Side-chain recognition between a minibinder and a DUF3800 protein

The target, a DUF3800 domain-containing protein from Actinomycetes: MDMESETSVLFNPAFCTLLLNKASANYEKKSGEALPVTFAFLILPSALHKPTREALPASTASSMWTWLTDHPILLMDFAERVRTFRPIAAAAITYGLRHAVLAGTPGAISAEKLRPQPRTLFPTQDWAACVKAAEFLGRWYGGTGADEATTLAHWGVRP

The starting minibinder, 64 residues long: MKLEDVNIDEDEYEKEFAFPEEEDGKEYLIIVFYSKKNKEILHLIYEKKSEDDYELVAVFTIKL

Folding the sequences together gives this model.
Amino acid sequence: MDMESETSVLFNPAFCTLLLNKASANYEKKSGEALPVTFAFLILPSALHKPTREALPASTASSMWTWLTDHPILLMDFAERVRTFRPIAAAAITYGLRHAVLAGTPGAISAEKLRPQPRTLFPTQDWAACVKAAEFLGRWYGGTGADEATTLAHWGVRP
Amino acid sequence: MKLEDVNIDEDEYEKEFAFPEEEDGKEYLIIVFYSKKNKEILHLIYEKKSEDDYELVAVFTIKL
């Protein structure tokens, strides 16, 4: 996906729901709970934003809160990106529920177990990088122990 | 890689949507299909060579 076309990015619900499956699975492993829908709305635009993906730390041992204070330029437009992406994220969740990629609980989503995937080449390296970012973000969010309101506040996003 | 021989059985696959995408200065058309019988979501990725000329360059599948 192209950085300059982020706000006009053409949307793929099937790819986005795969990203949410990977984030949800990793969040659940770390936290023991289903991924709050609120976090899904933050993770998806983060994983799809190349400057954000390239700035993520190598390990979830790095503090998310410290990282946020160290990357104010990445956060300048983040709230707007979340707002613009909200309908796309909602469509991805709906698509995932429809096709049993995701399962729903009140206010949260979880990863359905997918069959073993064949070896396939992603059409571009960006798709592979988006998947890796979604997995990382799932673990990272799952490790903070923070509630939804606290996490939104640190990311500069109003509920 | 040429995937021109990939045939989609229209009785088993439902076209769900299609969208253009750009990467590295190239234009792509991605068409997404769902098969309930085969339990998969299939992406056919075409590279746009000209206004009326598309070449299938990749197939990506999510096994459900």

In the starting model, the binder laid four strands against a site built from helices and loops. The target offered hydrophobic side chains at L18, F122 and W127, hydrogen-bonding groups at N12, Y95 and H99, and a loop running from R115 to P118. All structures and binding changes described here were computed, and none was confirmed by measurement. Each mutant was made from the best design so far, and every mutated residue belonged to the binder.

The first mutant, I41->F, altered a third-strand isoleucine that packed against the target's Y95 and H99. It was predicted to make a much looser binder than the starting design. No reliable bound structure emerged, but a rigid aromatic ring may have been too large for the space the isoleucine filled.

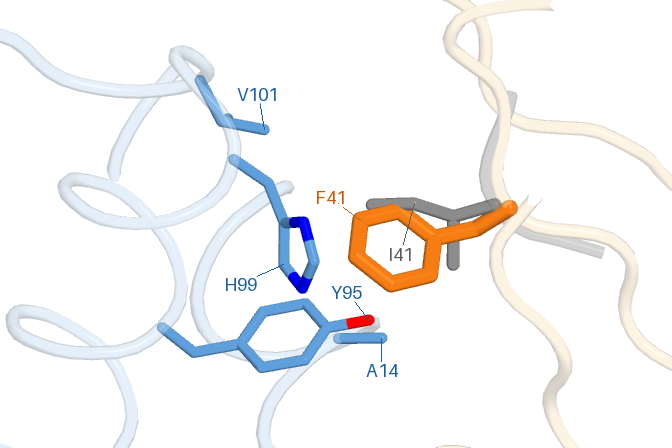
I41->F, laid onto the earlier pose near the target's Y95 and H99, with the old side chain gray, the new one orange and target residues blue. Each close-up shows one of several predicted models, with close polar atoms joined by dashes; a bond that most other predictions lack is treated as absent in the text.

F19->H + V32->F + K63->R changed a phenylalanine resting on the target's N12, a valine grazing N12, A14 and Y95, and a lysine lying along R115, Q117 and P118. The likely result was worse binding. The pose was uncertain and no single mutation could be blamed, although arginine would have kept a positive charge beside R115.

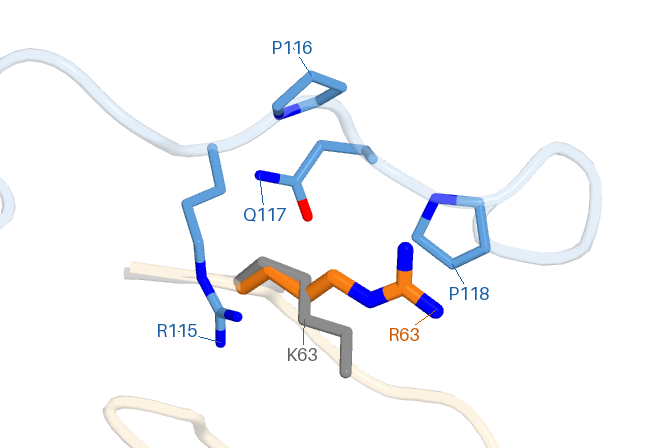
K63->R beside the target's R115 to P118.

A58->M + F60->M + L64->F fell in and just beyond the fourth strand. A58 skimmed the target's P123, F60 packed against L18, F122 and W127, and L64 shared a backbone hydrogen bond with R115. This mutant was modelled as binding far less strongly, with no dependable pose. Removing a ring from a hydrophobic cluster was a plausible cause, though not an isolated one.

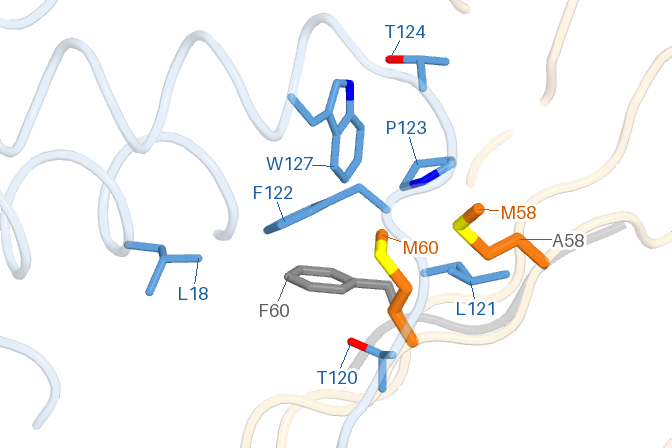
F60->M and A58->M, laid onto the earlier pose near the target's L18, F122, P123 and W127.

In F17->W + E23->D + I62->V, the old phenylalanine lay on the target's N12 and P13, the glutamate hydrogen-bonded to T124 near the like-charged D126, and the isoleucine touched L18. The mutant was predicted to bind worse. Each mutation kept the chemistry and changed the size, suggesting that fit mattered, but the complex was too uncertain to show where.

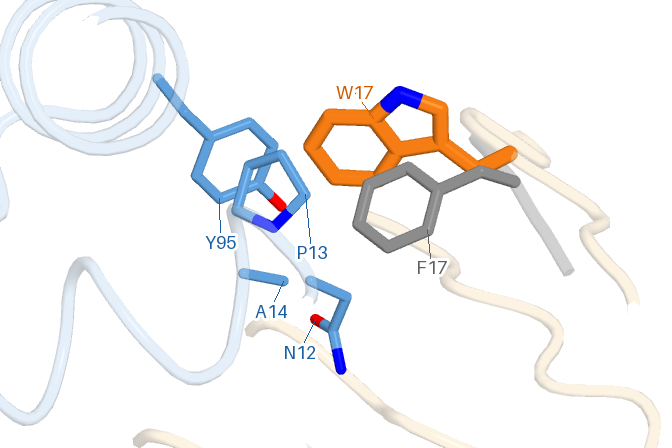
F17->W near the target's N12, P13, A14 and Y95.

E23->G removed that first-strand glutamate from beside the target's T124 and D126. It was computed to be neutral for binding and was not kept. Glycine made no lasting contact, and the binder's E21 lost its hydrogen bond to W127. Either these bonds were worth little, or relief from charge repulsion offset their loss.

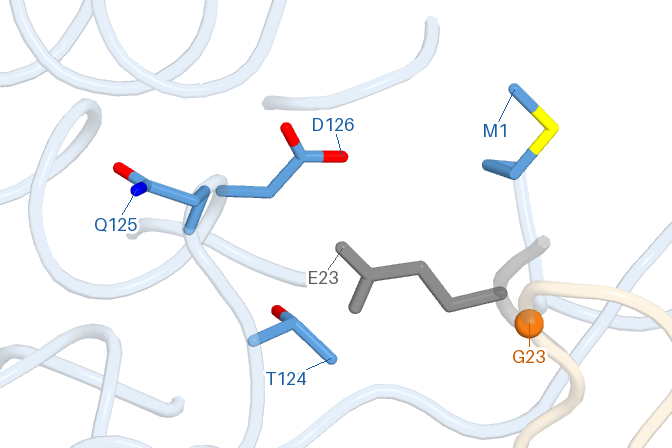
E23->G near the target's T124, Q125 and D126.

E23->Y + Y34->L + T61->S replaced the same glutamate, a second-strand tyrosine packed on the target's H99, and a threonine that just reached Q117. The predicted consequence was greatly weakened binding, without a credible pose. Since the glutamate had proved dispensable, suspicion fell on the added bulk at 23 or the lost ring at 34.

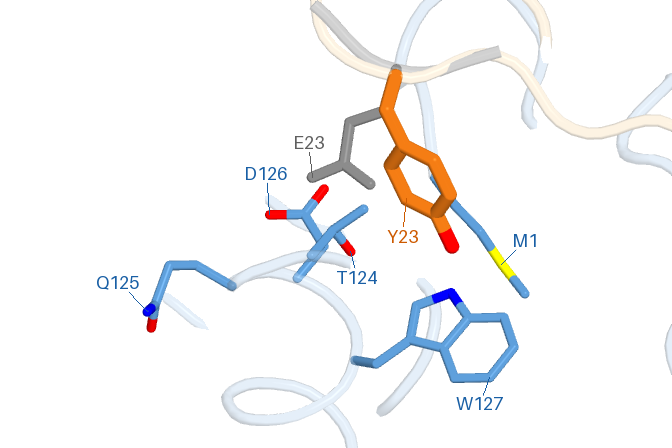
E23->Y, laid onto the earlier pose near the target's T124, D126 and W127.

E22->L + Y34->L + A58->V altered a glutamate with no regular target contact, the tyrosine on H99 and the alanine at the edge of P123. The set likely made the binder much looser, and its placement was unresolved. Y34->L was shared with the previous mutant, hinting that leucine could not replace a flat ring against histidine.

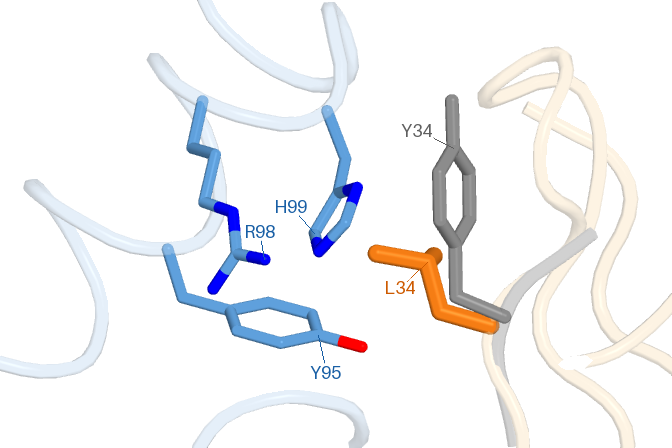
Y34->L, laid onto the earlier pose near the target's Y95, R98 and H99.

E23->R + Y34->Q reversed the charge beside the target's T124 and D126 and put an amide in place of the ring on H99. In short, much worse binding was expected. No trustworthy pose was obtained. Both polar and nonpolar replacements of Y34 had now accompanied large losses, although always alongside other mutations.

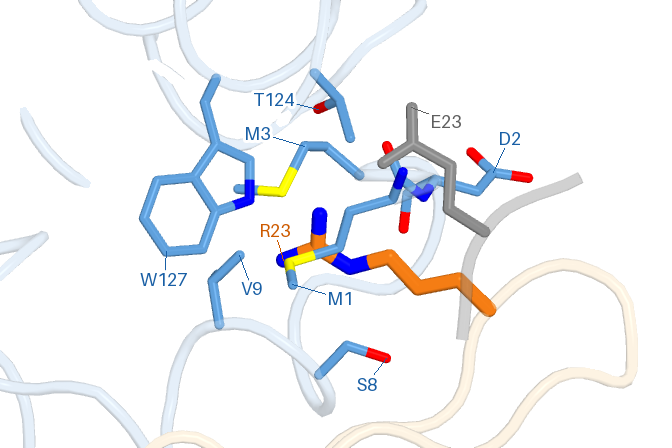
E23->R near the target's M1, D2, M3, S8 and V9.

E16->Y + I41->M changed two residues facing the target's Y95 and H99: the first-strand glutamate hydrogen-bonded to both, and the isoleucine packed on both. The mutant appeared, by computation, to bind far less strongly and had no settled pose. Losing the carboxylate, or the compact branched shape at 41, could each have disturbed this patch.

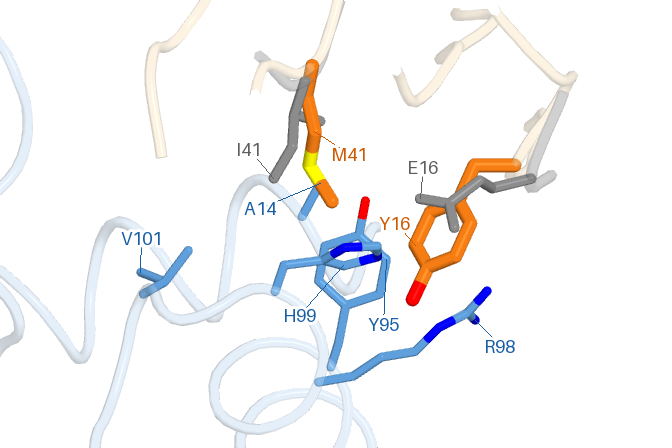
E16->Y and I41->M, laid onto the earlier pose near the target's Y95 and H99.

E22->K reversed the charge of a first-strand residue that had no steady partner on the target. The mutant was predicted to bind better and became the best design so far. The lysine found no steady partner either. The binder's F60 gained packing on F15, while E21 and E23 lost their hydrogen bonds to W127 and T124. Direct contacts did not explain the gain, but making an acidic strand less negative may have suited the target's acidic N-terminus.

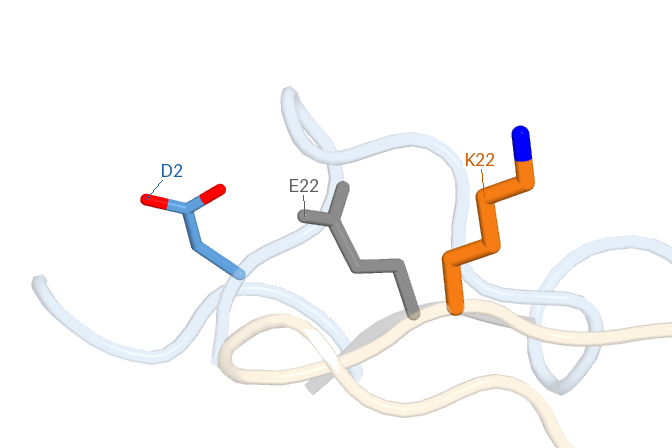
E22->K near the target's D2.

With K22 in place, I45->V + I62->V shortened two isoleucines. In the third strand, I45 now had no consistent contact, while in the fourth, I62 packed on the target's A14 and L18. The pair was computed to be very harmful to binding and yielded no convincing pose. I62->V had appeared in an earlier loss, so its missing methyl group was a suspect, though the binder's own packing may also have suffered.

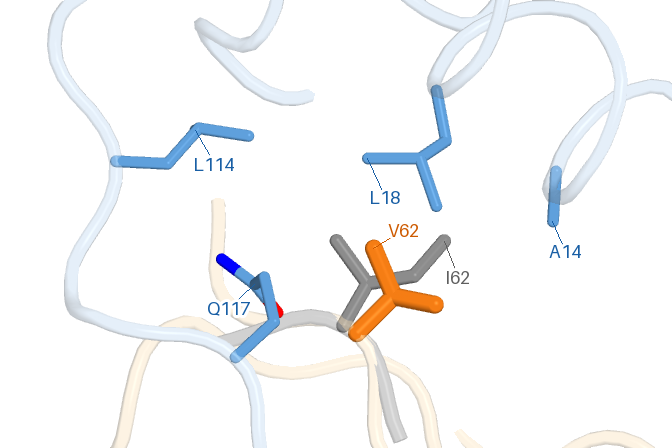
I62->V, laid onto the earlier pose near the target's A14 and L18.

E21->D + Y28->Q shortened a glutamate that now rested on the target's S8 and replaced a second-strand tyrosine that brushed P123. The expected consequence was severely weakened binding. The pose was indeterminate, and such light original contacts did not account for the loss. Aspartate is a poor strand former, which may have contributed.

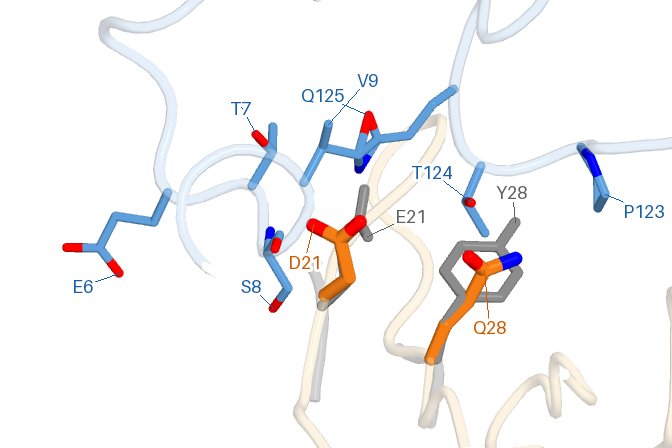
E21->D and Y28->Q, laid onto the earlier pose near the target's S8, V9 and P123.

I45->F enlarged the third-strand isoleucine that had no consistent target contact. It likely left the binder neither tighter nor looser, and was set aside. The ring did reach the target's P123 and W127, so added contact alone was apparently not enough.

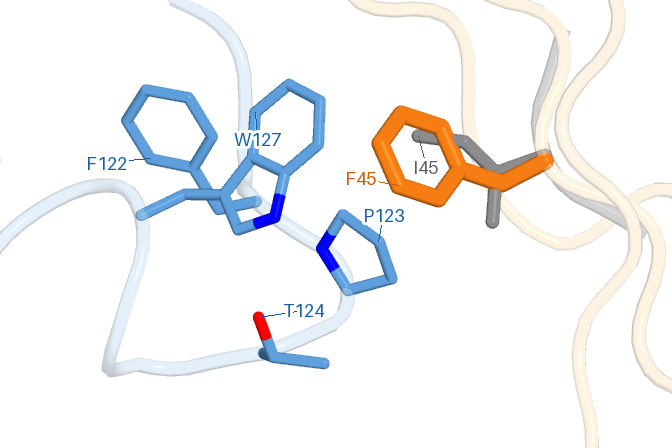
I45->F near the target's P123 and W127.

E21->Q + E23->K + K39->R replaced the glutamates resting on the target's S8 and T124, and a third-strand lysine that shared a backbone hydrogen bond with R115. The prediction was much better binding, and all three mutations were carried forward. Q21 packed on L10 and F11 and hydrogen-bonded to the F11 backbone, while K23 lay along S8, V9 and L10. R39 kept the backbone bond and packed on R115 despite their like charges. The binder's F19 gained contact with F11, P13 and I88, and its H43 left W127. Shedding two negative charges probably helped the first strand engage the target's N-terminal loop, though no mutation was tested alone.

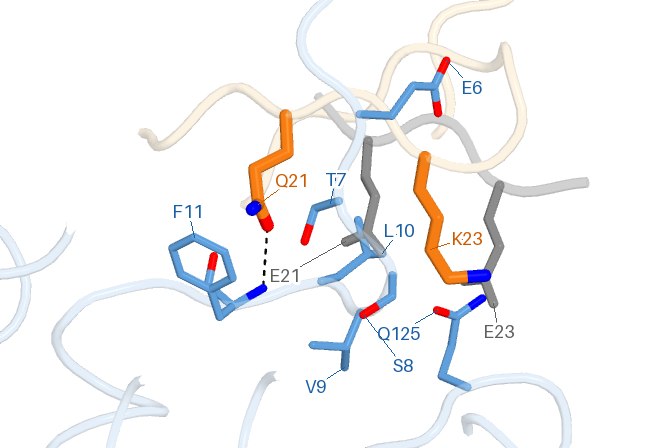
E23->K and E21->Q near the target's S8, V9, L10 and F11.

F17->Y + F19->A + D24->S involved both first-strand phenylalanines and a loop aspartate with no stable contact. F17 covered the target's N12, P13, A14 and Y95, and F19 covered F11, N12, P13 and I88. The mutant was modelled as binding much less strongly than the best design so far. Y17 retained only N12 and P13, A19 lost steady contact altogether, and S24 merely grazed E6. The binder's H43 gained packing on A14, but the loss of aromatic cover probably outweighed it.

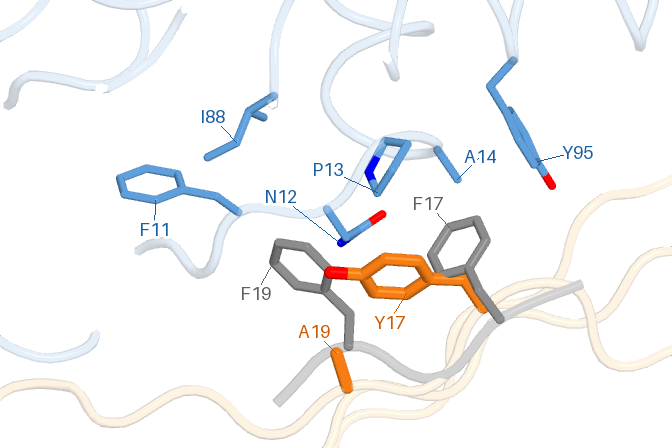
F17->Y and F19->A near the target's F11, N12, P13, I88 and Y95.

N38->Y + K63->F changed a loop asparagine that shared a backbone hydrogen bond with the target's R115, and the fourth-strand lysine that packed on R115 and P118 and shared a backbone bond with Q117. The mutant was predicted to bind better and became the best design so far. Y38 simply preserved its bond. F63 kept the Q117 bond, paired backbone to backbone with R115 and packed on R115, Q117, P118 and L121. The binder's F60 gained P123, while I41 lost H99. Exchanging a repelled charge for a hydrophobic ring was the likelier explanation, though it was not isolated.

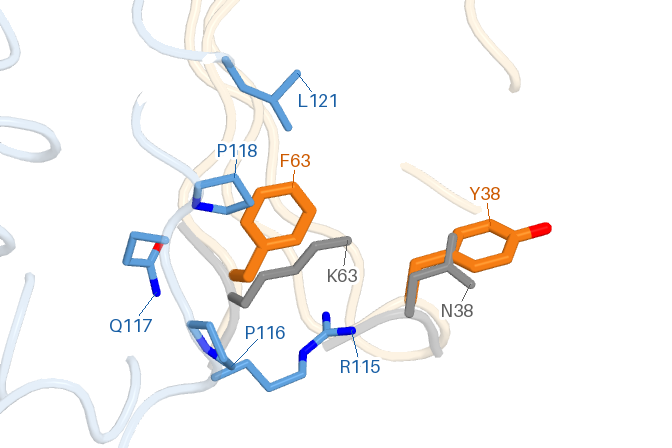
K63->F and N38->Y near the target's R115, Q117, P118 and L121.

V32->N + H43->S + A58->M replaced a second-strand valine packed on the target's A14, a third-strand histidine lightly touching N12, A14 and F15, and the alanine now packed on P123. The set was computed to be unfavorable for binding. N32 hydrogen-bonded to Y95, S43 hydrogen-bonded to N12, and M58 reached W127 as well as P123. However, the binder's F17 and F19 both lost N12, and F60 exchanged P123 for A14. The new bonds may not have repaid the disturbed packing.

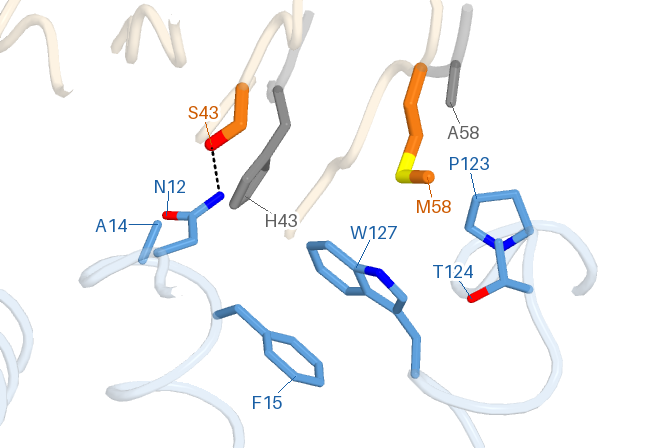
A58->M and H43->S near the target's N12, A14, P123 and W127.

H43->S + V59->L changed that histidine together with a fourth-strand valine at the fringe of the target's L121 and P123. The predicted consequence was weakened binding. L59 only grazed L121. S43 again hydrogen-bonded to N12, and again the binder's F17 and F19 lost that residue, with F19 also leaving F11. The repetition suggested that serine at 43 disturbed the aromatic packing around N12.

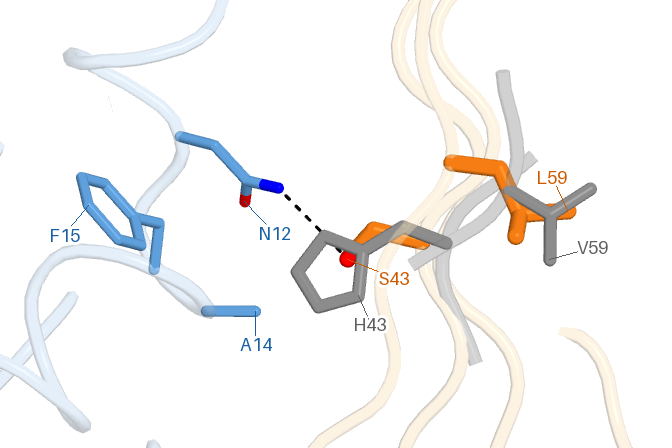
H43->S and V59->L, shown with the target's N12, A14 and F15.

The best design overall carried E21->Q + E22->K + E23->K + N38->Y + K39->R + K63->F. It was predicted to bind far better than the starting design, with a confidently modelled interface.

Its sequence was: MKLEDVNIDEDEYEKEFAFPQKKDGKEYLIIVFYSKKYREILHLIYEKKSEDDYELVAVFTIFL

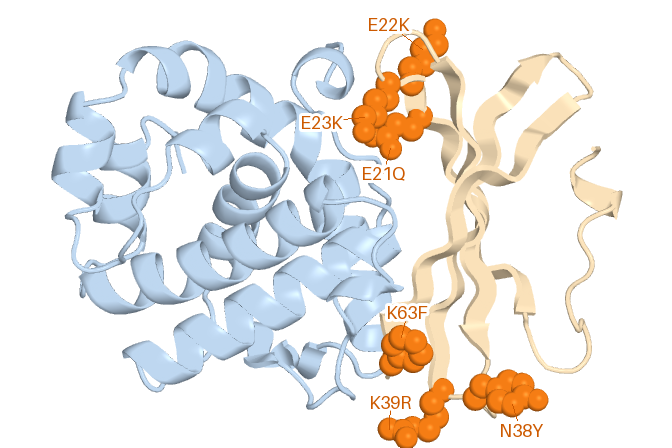
The final complex, with the target pale blue, the binder pale orange and the side chains that differ from the start as orange spheres.

The predictions favored a binder that covered the target's hydrophobic surfaces with rings: F17 and F19 around N12 and P13, F60 among F15, L18, F122, P123 and W127, and F63 along R115 to L121. They favored keeping I62 against L18, and E16, Y34 and I41 against the Y95 and H99 patch, with the glutamate supplying hydrogen bonds. At positions 21 to 23, glutamine and lysines were preferred to a run of glutamates. In the final model, Q21 and K23 followed the target's S8 to F11 loop and K22 lay against E4. Backbone hydrogen bonds linked binder positions 38, 39, 63 and 64 to R115.

The predictions argued against phenylalanine at 41, the one loss traced to a single mutation. Less directly, they disfavored removing the rings at 19, 34 and 60, shortening I62, and placing serine at 43. New contacts were not favored for their own sake: a ring at 45 brought no predicted gain, and extra hydrogen bonds at 32 and 43 accompanied losses when the surrounding packing gave way.